# Reading a nanobody interface, mutation by mutation

The starting design is a 115-residue nanobody that sits across a loop and a neighbouring helix of its target, a type II secretion system protein E domain-containing protein from Clostridium. Every structure here is computed, and every statement about binding is inferred from those models, never measured.

Target: MVGEIRDSETANISIRAAITGHLVLSTLHTKDASSTAIRLSDMEVSDYLIADSLVAVIAQRLVRKICPYCKEEYIPSNKERKLLNLHDNMKVYKGKGCKFCNGSGYKGRRAIFEIMYLDDIHRELLREKETSKKIKEYSVEKGMMDIRSKHRELVLKGITTIEEMMRNSYGYI

Starting nanobody: EVQLVESGGGLVQAGESLRLSCAASGSIAGFDAVGWYRQPPGKQREGVAAIYNFGLTDYAESVKGRFAISKANAKNTVYLQMNSLRPEDTAVYYCKVDTQYPDYWGQGTQVTVSS

Here is the predicted structure of the unmutated complex.
């Protein structure tokens, strides 16, 4: 296991281990799963080696959960509704703020994930130096639930807030 | 780019049922939401029912228990089953598809419920 890949030396060592048949588990700082190959390429790893060695990429976020002691339903504003593509009847939730959450409206956190499993088409897209946008588009078409979709689901299920979703956005809003 | 065609509207008596269909020109499986709005005579358009891409549904309070939304992804079609119709359900019913950027609307289908 490699704790974090931060430079080209560590990236190349990790790729060489994976190509020789080892399972390599490591981390990178990227905004989403589709950007990982681009980040490795920026660390001077050959796109062909990336395509041959990368099996799966997991992007994770932590989101704050609504405090159960002050949770309340509200009708989202028109701006909030458009941001999340909510119909008129959809209700959302927030924490009012109470002594149990020290006024924040939040208590606890939950991880959300997007998981990109690479197939032969992903590998061809990498070898062709395609953009992270196109890699993401293909992944979503194949059935990947991206971070935005997972976040939106938690908002609509009343687990977290629209405000928390906006706080954690990196270009997906 | 998504074209929506509604069908199944018409004139019915109170207490009867209708099933509306909305055929999309492309896949509806990955959109944020698909659903139905209606515009009663002389009133603002209002939301009726929606089904979200993760399967959650919502309904206007006035139609809960009477209306049911469903979708058939293989046919790119959204349905609205309307049971126990009332005169106040009289409206033009619109299919809507919500994406991250543009929303798409159908042209509408008239539903008229007589006493």
């Amino acid at each position: 296991m490699v704790g974090e890949i931060r430079d080209s030396e560590t990236a190349n060592i990790s790729i060489r281990a994976a190509i020789t048949g080892h399972l390599v588990l490591s981390t990178l700082h990227t905004k989403d799963a589709s950007s990982t190959a681009i980040r490795l390429s920026d660390m001077e790893v050959s796109d062909y080696l990336i395509a041959d060695s990368l099996v799966a990429v997991i992007a994770q976020r932590l989101v704050r959960k609504i405090c159960p002691y002050c949770k309340e339903e509200y009708i989202p504003s028109n701006k909030e509704r458009k941001l999340l593509n909510l119909h008129d009847n959809m209700k959302v939730y927030k924490g009012k703020g109470c002594k149990f959450c020290n006024g924040s409206g939040y208590k606890g956190r939950r991880a959300i994930f997007e998981i990109m499993y690479l197939d032969d088409i992903h590998r061809e897209l990498l070898r062709e130096k395609e953009t992270s946008k196109k890699i993401k588009e293909y992944s979503v078409e194949k059935g990947m639930m991206d971070i935005r979709s997972k976040h939106r689901e938690l908002v609509l299920k009343g687990i977290t807030t629209i405000e928390e979703m906006m706080r954690n956005s990196y270009g997906y809003i | 780019e998504v074209q929506l065609v509604e069908s199944g509207g018409g004139l019915v008596q109170a207490g009867e049922s209708l099933r509306l269909s909305c055929a999309a020109s492309g896949s509806i499986a990955g959109f944020d939401a698909v659903g139905w709005y209606r515009q009663p005579p002389g009133k603002q358009r209002e939301g009726v029912a929606a089904i979200y891409n993760f399967g959650l549904t919502d309904y206007a309070e006035s139609v809960k228990g009477r209306f049911a939304i469903s979708k058939a992804n293989a046919k790119n079609t959204v349905y609205l089953q309307m049971n126990s119709l009332r005169p106040e359900d009289t409206a033009v019913y619109y299919c809507k598809v919500d994406t991250q950027y543009p929303d798409y609307w159908g042209q509408g289908t008239q539903v008229t419920v007589s006493s």

Numbering runs sequentially along each chain, without an antibody scheme. The binder's Tyr37, Ala50 and Asp98 gather around the target's His87, in the loop. In CDR2, Tyr52, Phe54 and Leu56 cover a greasy patch formed by the target's Leu86, Met90 and Leu156. In CDR1, Asp32 forms a salt bridge with the target's Arg148, on the helix.

Each mutant is made from, and compared with, the best design so far, called the reference.

## Val34→Ile and Asp98→Gln

Problem: What follows from enlarging a CDR1 side chain and neutralising a CDR3 acid?

Solution: Predicted affinity is higher, and this mutant becomes the reference. Asp98 hydrogen-bonded to the target's His87. Gln98 instead bonds to the target's Asn85 and to the backbone of Asn85 and Leu86, while the binder's Tyr37 gains a bond to His87. A longer amide that can donate hydrogen bonds plausibly suits this loop. Position 34 has no steady contact either way, though an indirect contribution is possible.

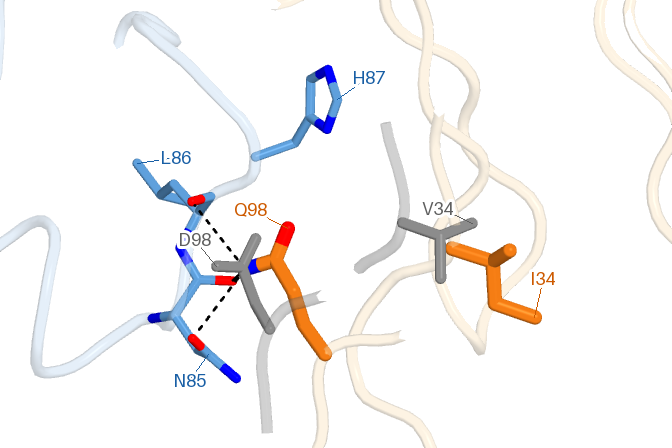
Asp98→Gln and Val34→Ile near the target's Asn85, Leu86 and His87, with old side chains gray, new ones orange and target residues blue. Each close-up shows one of several predicted models, with close polar atoms joined by dashes; only those that persist from model to model count as bonds in the text.

## Leu56→Met and Gln98→Thr

Problem: How does the design fare with a longer side chain in CDR2 and a shorter one in CDR3?

Solution: Predicted affinity is lower. Met56 extends leucine's contact with the target's Met90 to Leu156 and Lys157, but Thr98 merely rests against the target's Asn85. The hydrogen bonds of Gln98 vanish, as does the one from Tyr37 to the target's His87, probably outweighing the added packing.

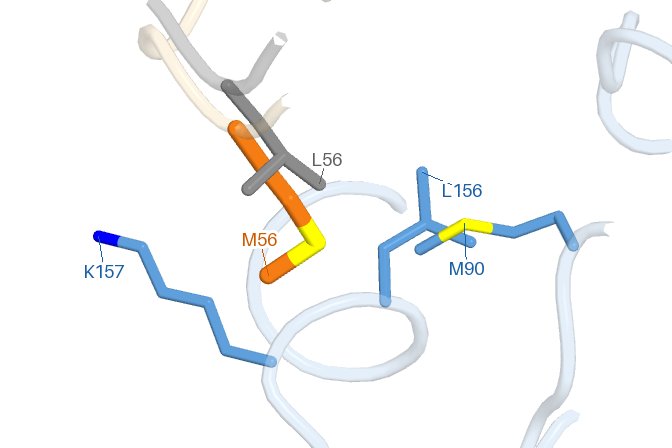
Leu56→Met beside the target's Met90, Leu156 and Lys157.

## Tyr52→Leu, Asp58→Gly and Gln100→Leu

Problem: What if three polar side chains in CDR2 and CDR3 give way to leucines and a glycine?

Solution: Predicted affinity is far lower, and no reliable complex emerges. Tyr52 lay against the target's Leu86, Met90, Arg152 and Leu156 and bonded to the His87 backbone, which leucine's side chain cannot do. Asp58 touched the target's Met90, and Gln100 its Arg148, so the blame cannot be assigned.

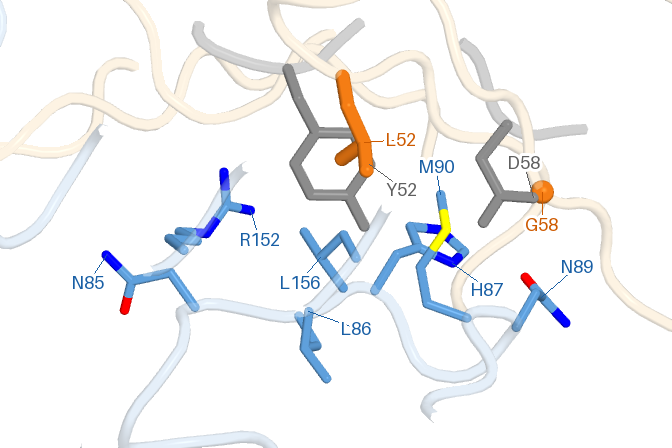
Tyr52→Leu and Asp58→Gly with the target's Leu86, His87, Met90 and Leu156.

## Gly30→Leu, Tyr52→Phe and Gln100→Lys

Problem: What comes of removing a hydroxyl in CDR2 while adding bulk in CDR1 and charge in CDR3?

Solution: The mutant has lower predicted affinity. Leu30 gains packing on the target's Glu137, Val140 and Glu141, and Lys100 trades the target's Arg148 for Tyr172 and Ile173. Phe52 still covers the greasy patch but loses the bond to the target's His87 backbone. That hydroxyl may matter, although Asp32 and Tyr37 also lose a hydrogen bond each.

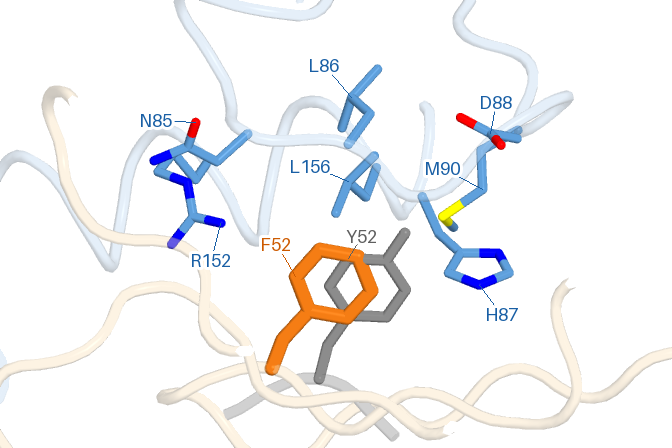
Tyr52→Phe among the target's Leu86, His87, Met90 and Leu156.

## Asp58→His, Tyr101→Asp and Pro102→Ser

Problem: Does it matter if an acid leaves CDR2 and two CDR3 positions become more polar?

Solution: Predicted affinity rises, making this the new reference. His58 lies against the target's Met90, as aspartate did, and positions 101 and 102 have no steady contact before or after. Removing negative charge near the target's Asp88 could help, but the contacts do not explain the gain.

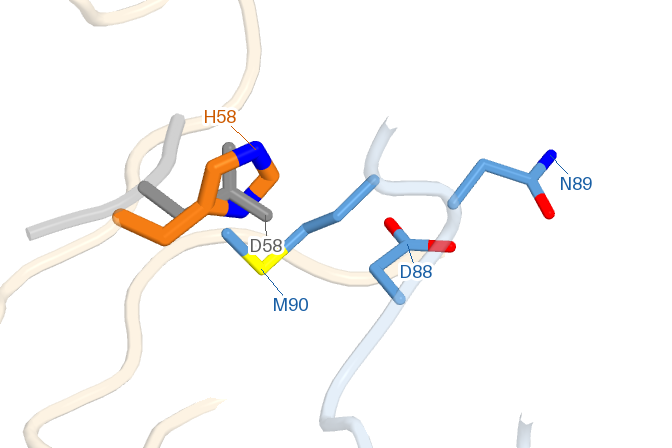
Asp58→His beside the target's Asp88, Asn89 and Met90.

## Ser27→Glu and Gln100→Ser

Problem: What is the effect of a new acid in CDR1 and a shorter side chain in CDR3?

Solution: Predicted affinity is essentially unchanged, so the reference stays. Glu27 puts like charge near the target's Glu141. Ser100 gives up glutamine's packing on the target's Arg148 and its bond to the Tyr172 backbone. Unless opposing effects cancel, neither position seems to contribute much.

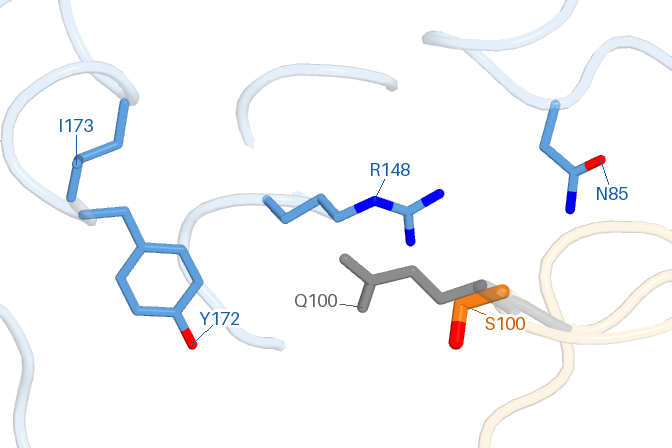
Gln100→Ser near the target's Asn85, Arg148 and Tyr172.

## Asn53→Leu and Phe54→Tyr

Problem: What happens when one CDR2 residue loses polarity and its neighbour gains it?

Solution: Predicted affinity is much lower, and the binder shifts position. Asn53 hydrogen-bonded to the target's Ser149 and Arg152, whereas Leu53 touches Val140. Tyr54 leaves the target's Arg152, Glu153 and Leu156 and bonds to the Met144 backbone. The original pairing of an amide and a plain ring apparently fits the helix better.

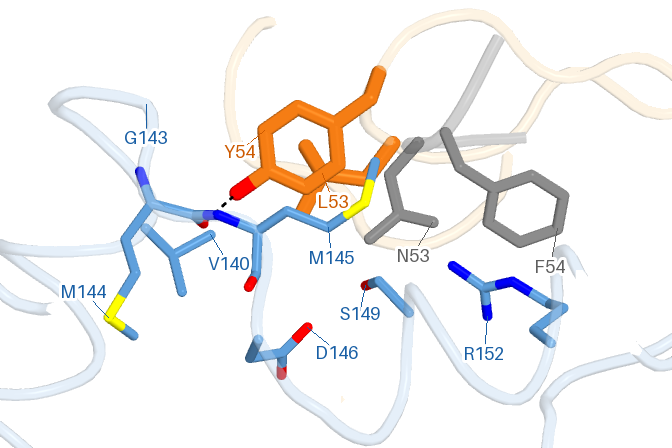
Phe54→Tyr and Asn53→Leu with the target's Val140, Met144, Ser149 and Arg152.

## Ser27→Ala, Asp32→Asn and His58→Gly

Problem: How does the design respond to losing a hydroxyl and a charge in CDR1, and a ring in CDR2?

Solution: The result is far lower predicted affinity. In the reference, Asp32 forms salt bridges with the target's Arg148 and Arg152. Neutral Asn32 retains hydrogen bonds but neither bridge, a likely cost. Gly58 also only grazes the target's Met90, while Ala27 gives up a marginal contact.

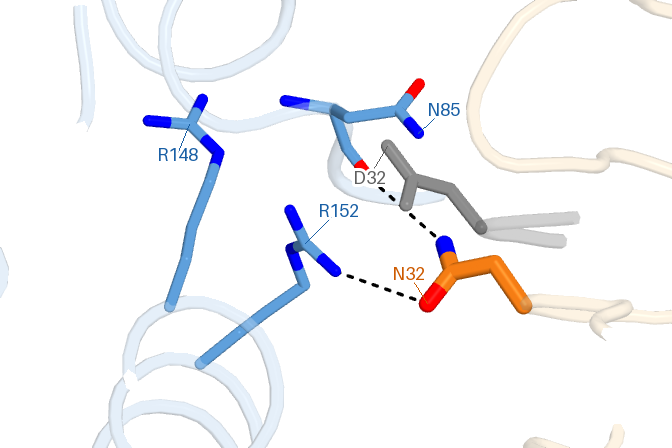
Asp32→Asn facing the target's Asn85, Arg148 and Arg152.

## Phe54→Met and Asp103→Tyr

Problem: What if CDR2 gives up an aromatic ring and CDR3 acquires one?

Solution: Predicted affinity falls. Met54 keeps the target's Arg152, Glu153 and Leu156 but misses Met145, perhaps because a flexible chain covers less than a flat ring. Tyr103 makes no steady contact where aspartate made faint ones, and Gln98 loses its bond to the target's Leu86 backbone.

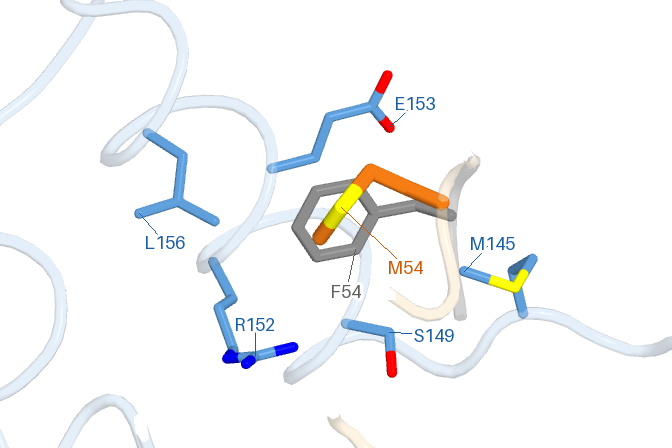
Phe54→Met against the target's Met145, Arg152, Glu153 and Leu156.

## Gly30→Phe, Phe54→Ile and Leu56→Gly

Problem: Where does adding bulk to CDR1 and taking it from CDR2 lead?

Solution: It leads to much lower predicted affinity and no dependable pose. Phe54 and Leu56 both covered the target's Leu156, so shrinking them probably weakens that hydrophobic contact. Phe30, replacing a glycine that skimmed the target's Val140, may also contribute.

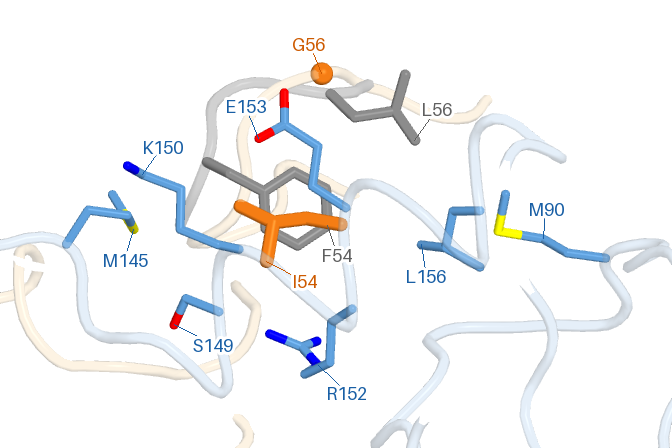
Phe54→Ile and Leu56→Gly, laid onto the reference pose near the target's Arg152, Glu153 and Leu156.

## Asp32→Ile and Ala33→Tyr

Problem: What do two adjacent, more hydrophobic side chains do in CDR1?

Solution: Predicted affinity is lower. Ile32 still touches the target's Asn85 and Arg152 but has no charge for salt bridges, and Asn53 loses its bonds to the helix. Tyr33 adds packing on the target's Leu86 and His87, seemingly too little to compensate.

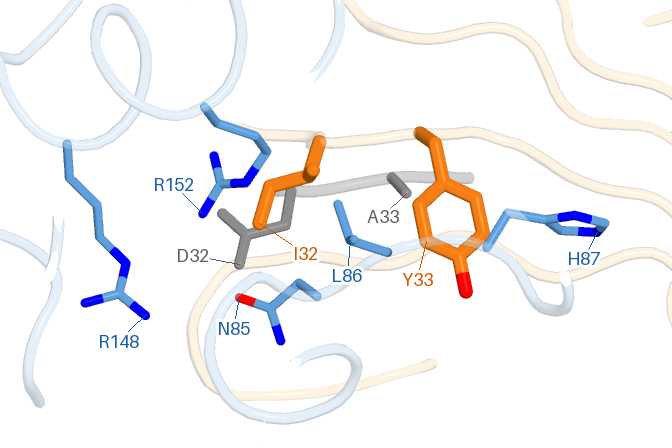
Asp32→Ile and Ala33→Tyr with the target's Asn85, Leu86, His87, Arg148 and Arg152.

## Asp32→Glu and Tyr52→Asp

Problem: How do a longer acid in CDR1 and a new acid in CDR2 fare?

Solution: Together they lower predicted affinity. Glu32 preserves most of aspartate's contacts, though not the salt bridge to the target's Arg152. Asp52 touches only the target's Leu156, losing Leu86, Met90 and the His87 backbone bond. A short, charged group is probably a poor match for this greasy patch.

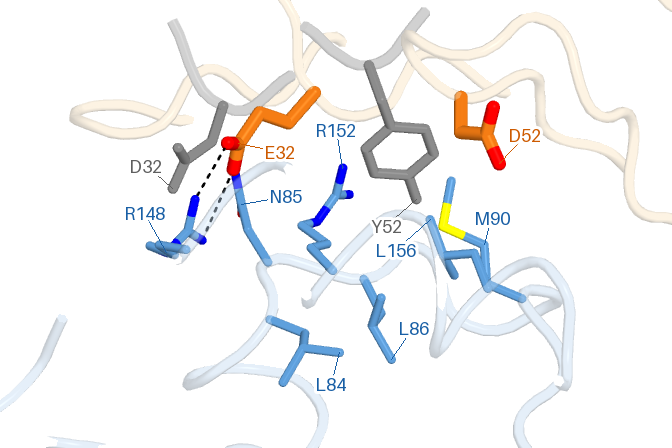
Asp32→Glu and Tyr52→Asp with the target's Leu86, Met90, Arg148, Arg152 and Leu156.

## Ser27→Asp and Gly35→Arg

Problem: What results from placing opposite charges at the two ends of CDR1?

Solution: Predicted affinity drops steeply, with no trustworthy pose. Gly35 lay just beside the target's His87, where arginine may find no room. Asp27 could repel the target's Glu141, but the earlier mutant with Glu27 held level, making position 35 the likelier cause.

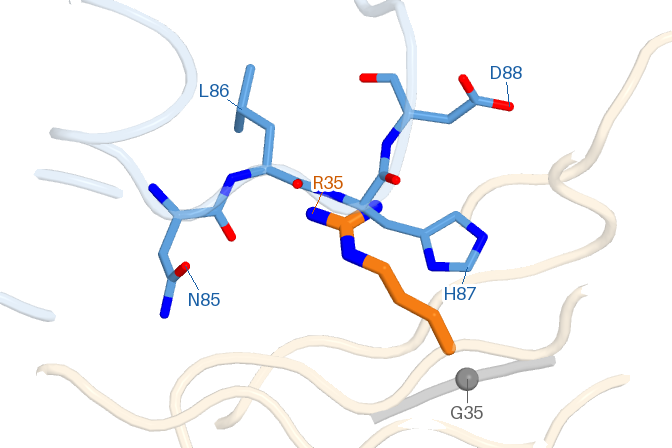
Gly35→Arg, laid onto the reference pose beside the target's Leu86, His87 and Asp88.

## Ala33→Lys, Tyr52→Leu and Gln100→Met

Problem: What follows from a lysine in CDR1 combined with nonpolar replacements in CDR2 and CDR3?

Solution: Predicted affinity is far lower, and the binder cannot be placed with confidence. Leu52 lacks the ring and hydroxyl that engaged the target's loop. Lys33 adds positive charge next to the arginine-binding Asp32, and Met100 replaces a residue that touched the target's Arg148 and Tyr172. Their effects cannot be separated.

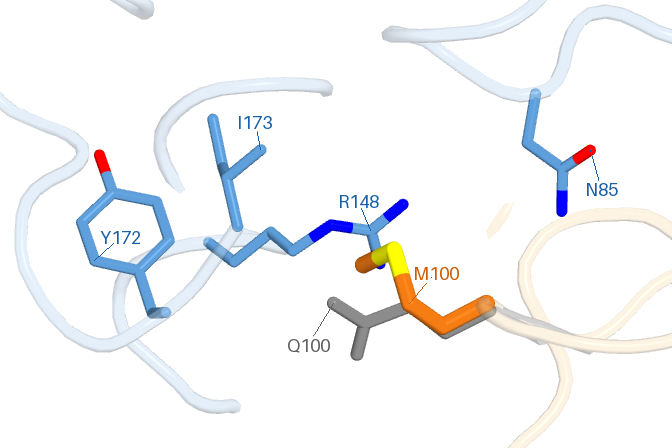
Gln100→Met, laid onto the reference pose near the target's Arg148, Tyr172 and Ile173.

## Ala33→Val and His58→Gln

Problem: What about a branched side chain in CDR1 and an amide in CDR2?

Solution: Predicted affinity is higher, and both mutations pass into the reference. Gln58 keeps histidine's contact with the target's Met90 and adds a hydrogen bond to the Asn89 backbone. Val33 only brushes the target's Asn85 and His87, while Tyr37 regains its bond to the His87 side chain. These bonds may explain the gain, despite a few contacts lost elsewhere.

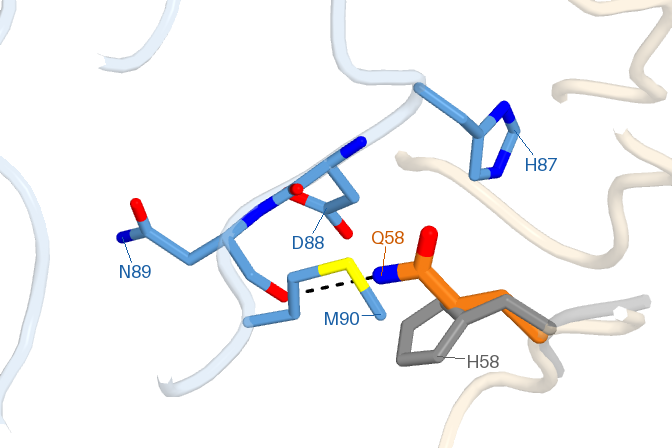
His58→Gln beside the target's His87, Asn89 and Met90.

## Asp32→Gly and Tyr52→Arg

Problem: What if CDR1 loses a negative charge and CDR2 gains a positive one?

Solution: Predicted affinity is much lower, and no convincing complex forms. Gly32 cannot pair with the target's Arg148 and Arg152. Arg52 would bring a like charge near them while replacing the ring that covered the target's Leu86 and Leu156. Either change could be costly.

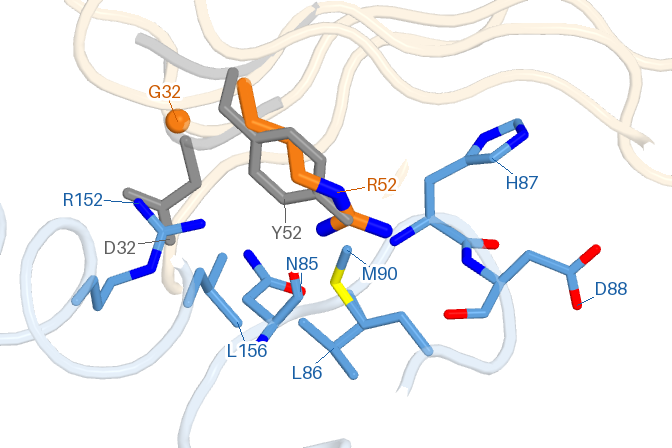
Tyr52→Arg and Asp32→Gly, laid onto the reference pose near the target's Asn85, Leu86, Arg152 and Leu156.

## Gly35→Tyr, Tyr52→Ile and Gln100→Thr

Problem: How does a ring in CDR1 combine with smaller, branched residues in CDR2 and CDR3?

Solution: Predicted affinity falls sharply, and the pose moves. Tyr35 meets the target's Asp88, Ile52 touches Met90 and Leu156 without the His87 backbone bond, and Thr100 bonds through its backbone to Asn85. Asp32 loses its bridge to the target's Arg148. Bulk at position 35 may be pushing the binder aside.

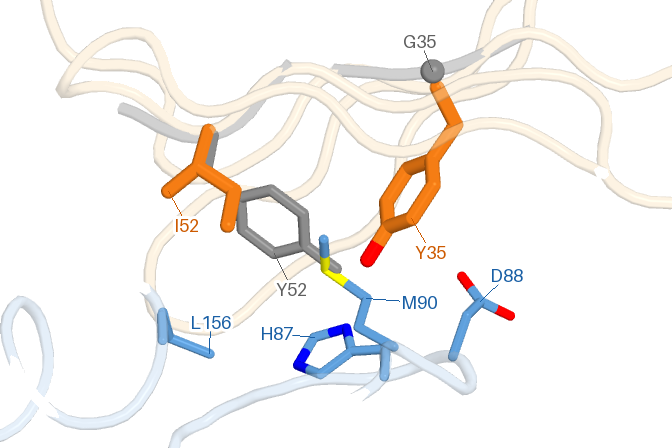
Tyr52→Ile and Gly35→Tyr, with the old binder laid onto the new pose near the target's His87, Asp88, Met90 and Leu156.

## Tyr52→Ser and Gln98→Leu

Problem: What comes of a small polar residue in CDR2 and a hydrophobic one in CDR3?

Solution: The mutant has far lower predicted affinity and no reliable pose. Ser52 keeps a hydroxyl but probably lacks the reach to bond to the target's His87 backbone. Leu98 cannot reproduce glutamine's bonds to the target's Asn85 and Leu86, so two likely anchors on the loop go at once.

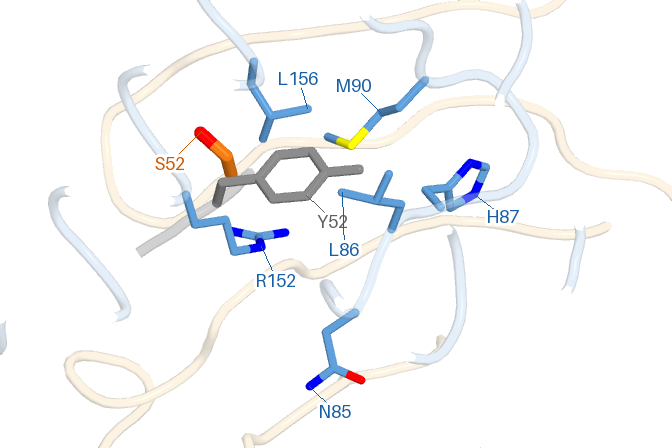
Tyr52→Ser near the target's Leu86, His87, Met90 and Leu156.

## The resulting design

The best design carries Ala33→Val, Val34→Ile, Asp58→Gln, Asp98→Gln, Tyr101→Asp and Pro102→Ser. Its predicted affinity is far higher than that of the start, and its interface is modelled with confidence.

Final nanobody: EVQLVESGGGLVQAGESLRLSCAASGSIAGFDVIGWYRQPPGKQREGVAAIYNFGLTQYAESVKGRFAISKANAKNTVYLQMNSLRPEDTAVYYCKVQTQDSDYWGQGTQVTVSS

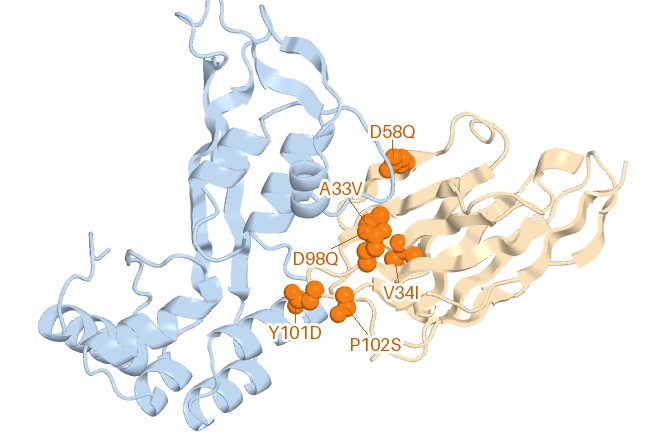
The whole final complex, with the target pale blue, the binder pale orange and side chains that differ from the start as orange spheres.

## What this target wants

Every mutant combines several mutations, so preferences at single positions remain inferences. Along the target's loop from Asn85 to Met90, the predictions favor neutral hydrogen-bonding side chains, especially ones that reach its backbone: the binder's Tyr37, Tyr52, Gln58 and Gln98. Tyr52 also supplies a ring for the target's Leu86 and Leu156, and every mutant replacing it has lower predicted affinity.

Against the helix, the predictions favor the binder's Asp32 for the target's Arg148 and Arg152, Asn53 for Ser149 and Arg152, and hydrophobic Phe54 and Leu56 over Leu156. The binder's positions 27 and 100 appear more forgiving.

The models argue against bulk at the binder's position 35, loss of the acid at 32, glycine at 56 or 58, and trading hydrogen bonds and salt bridges for extra packing.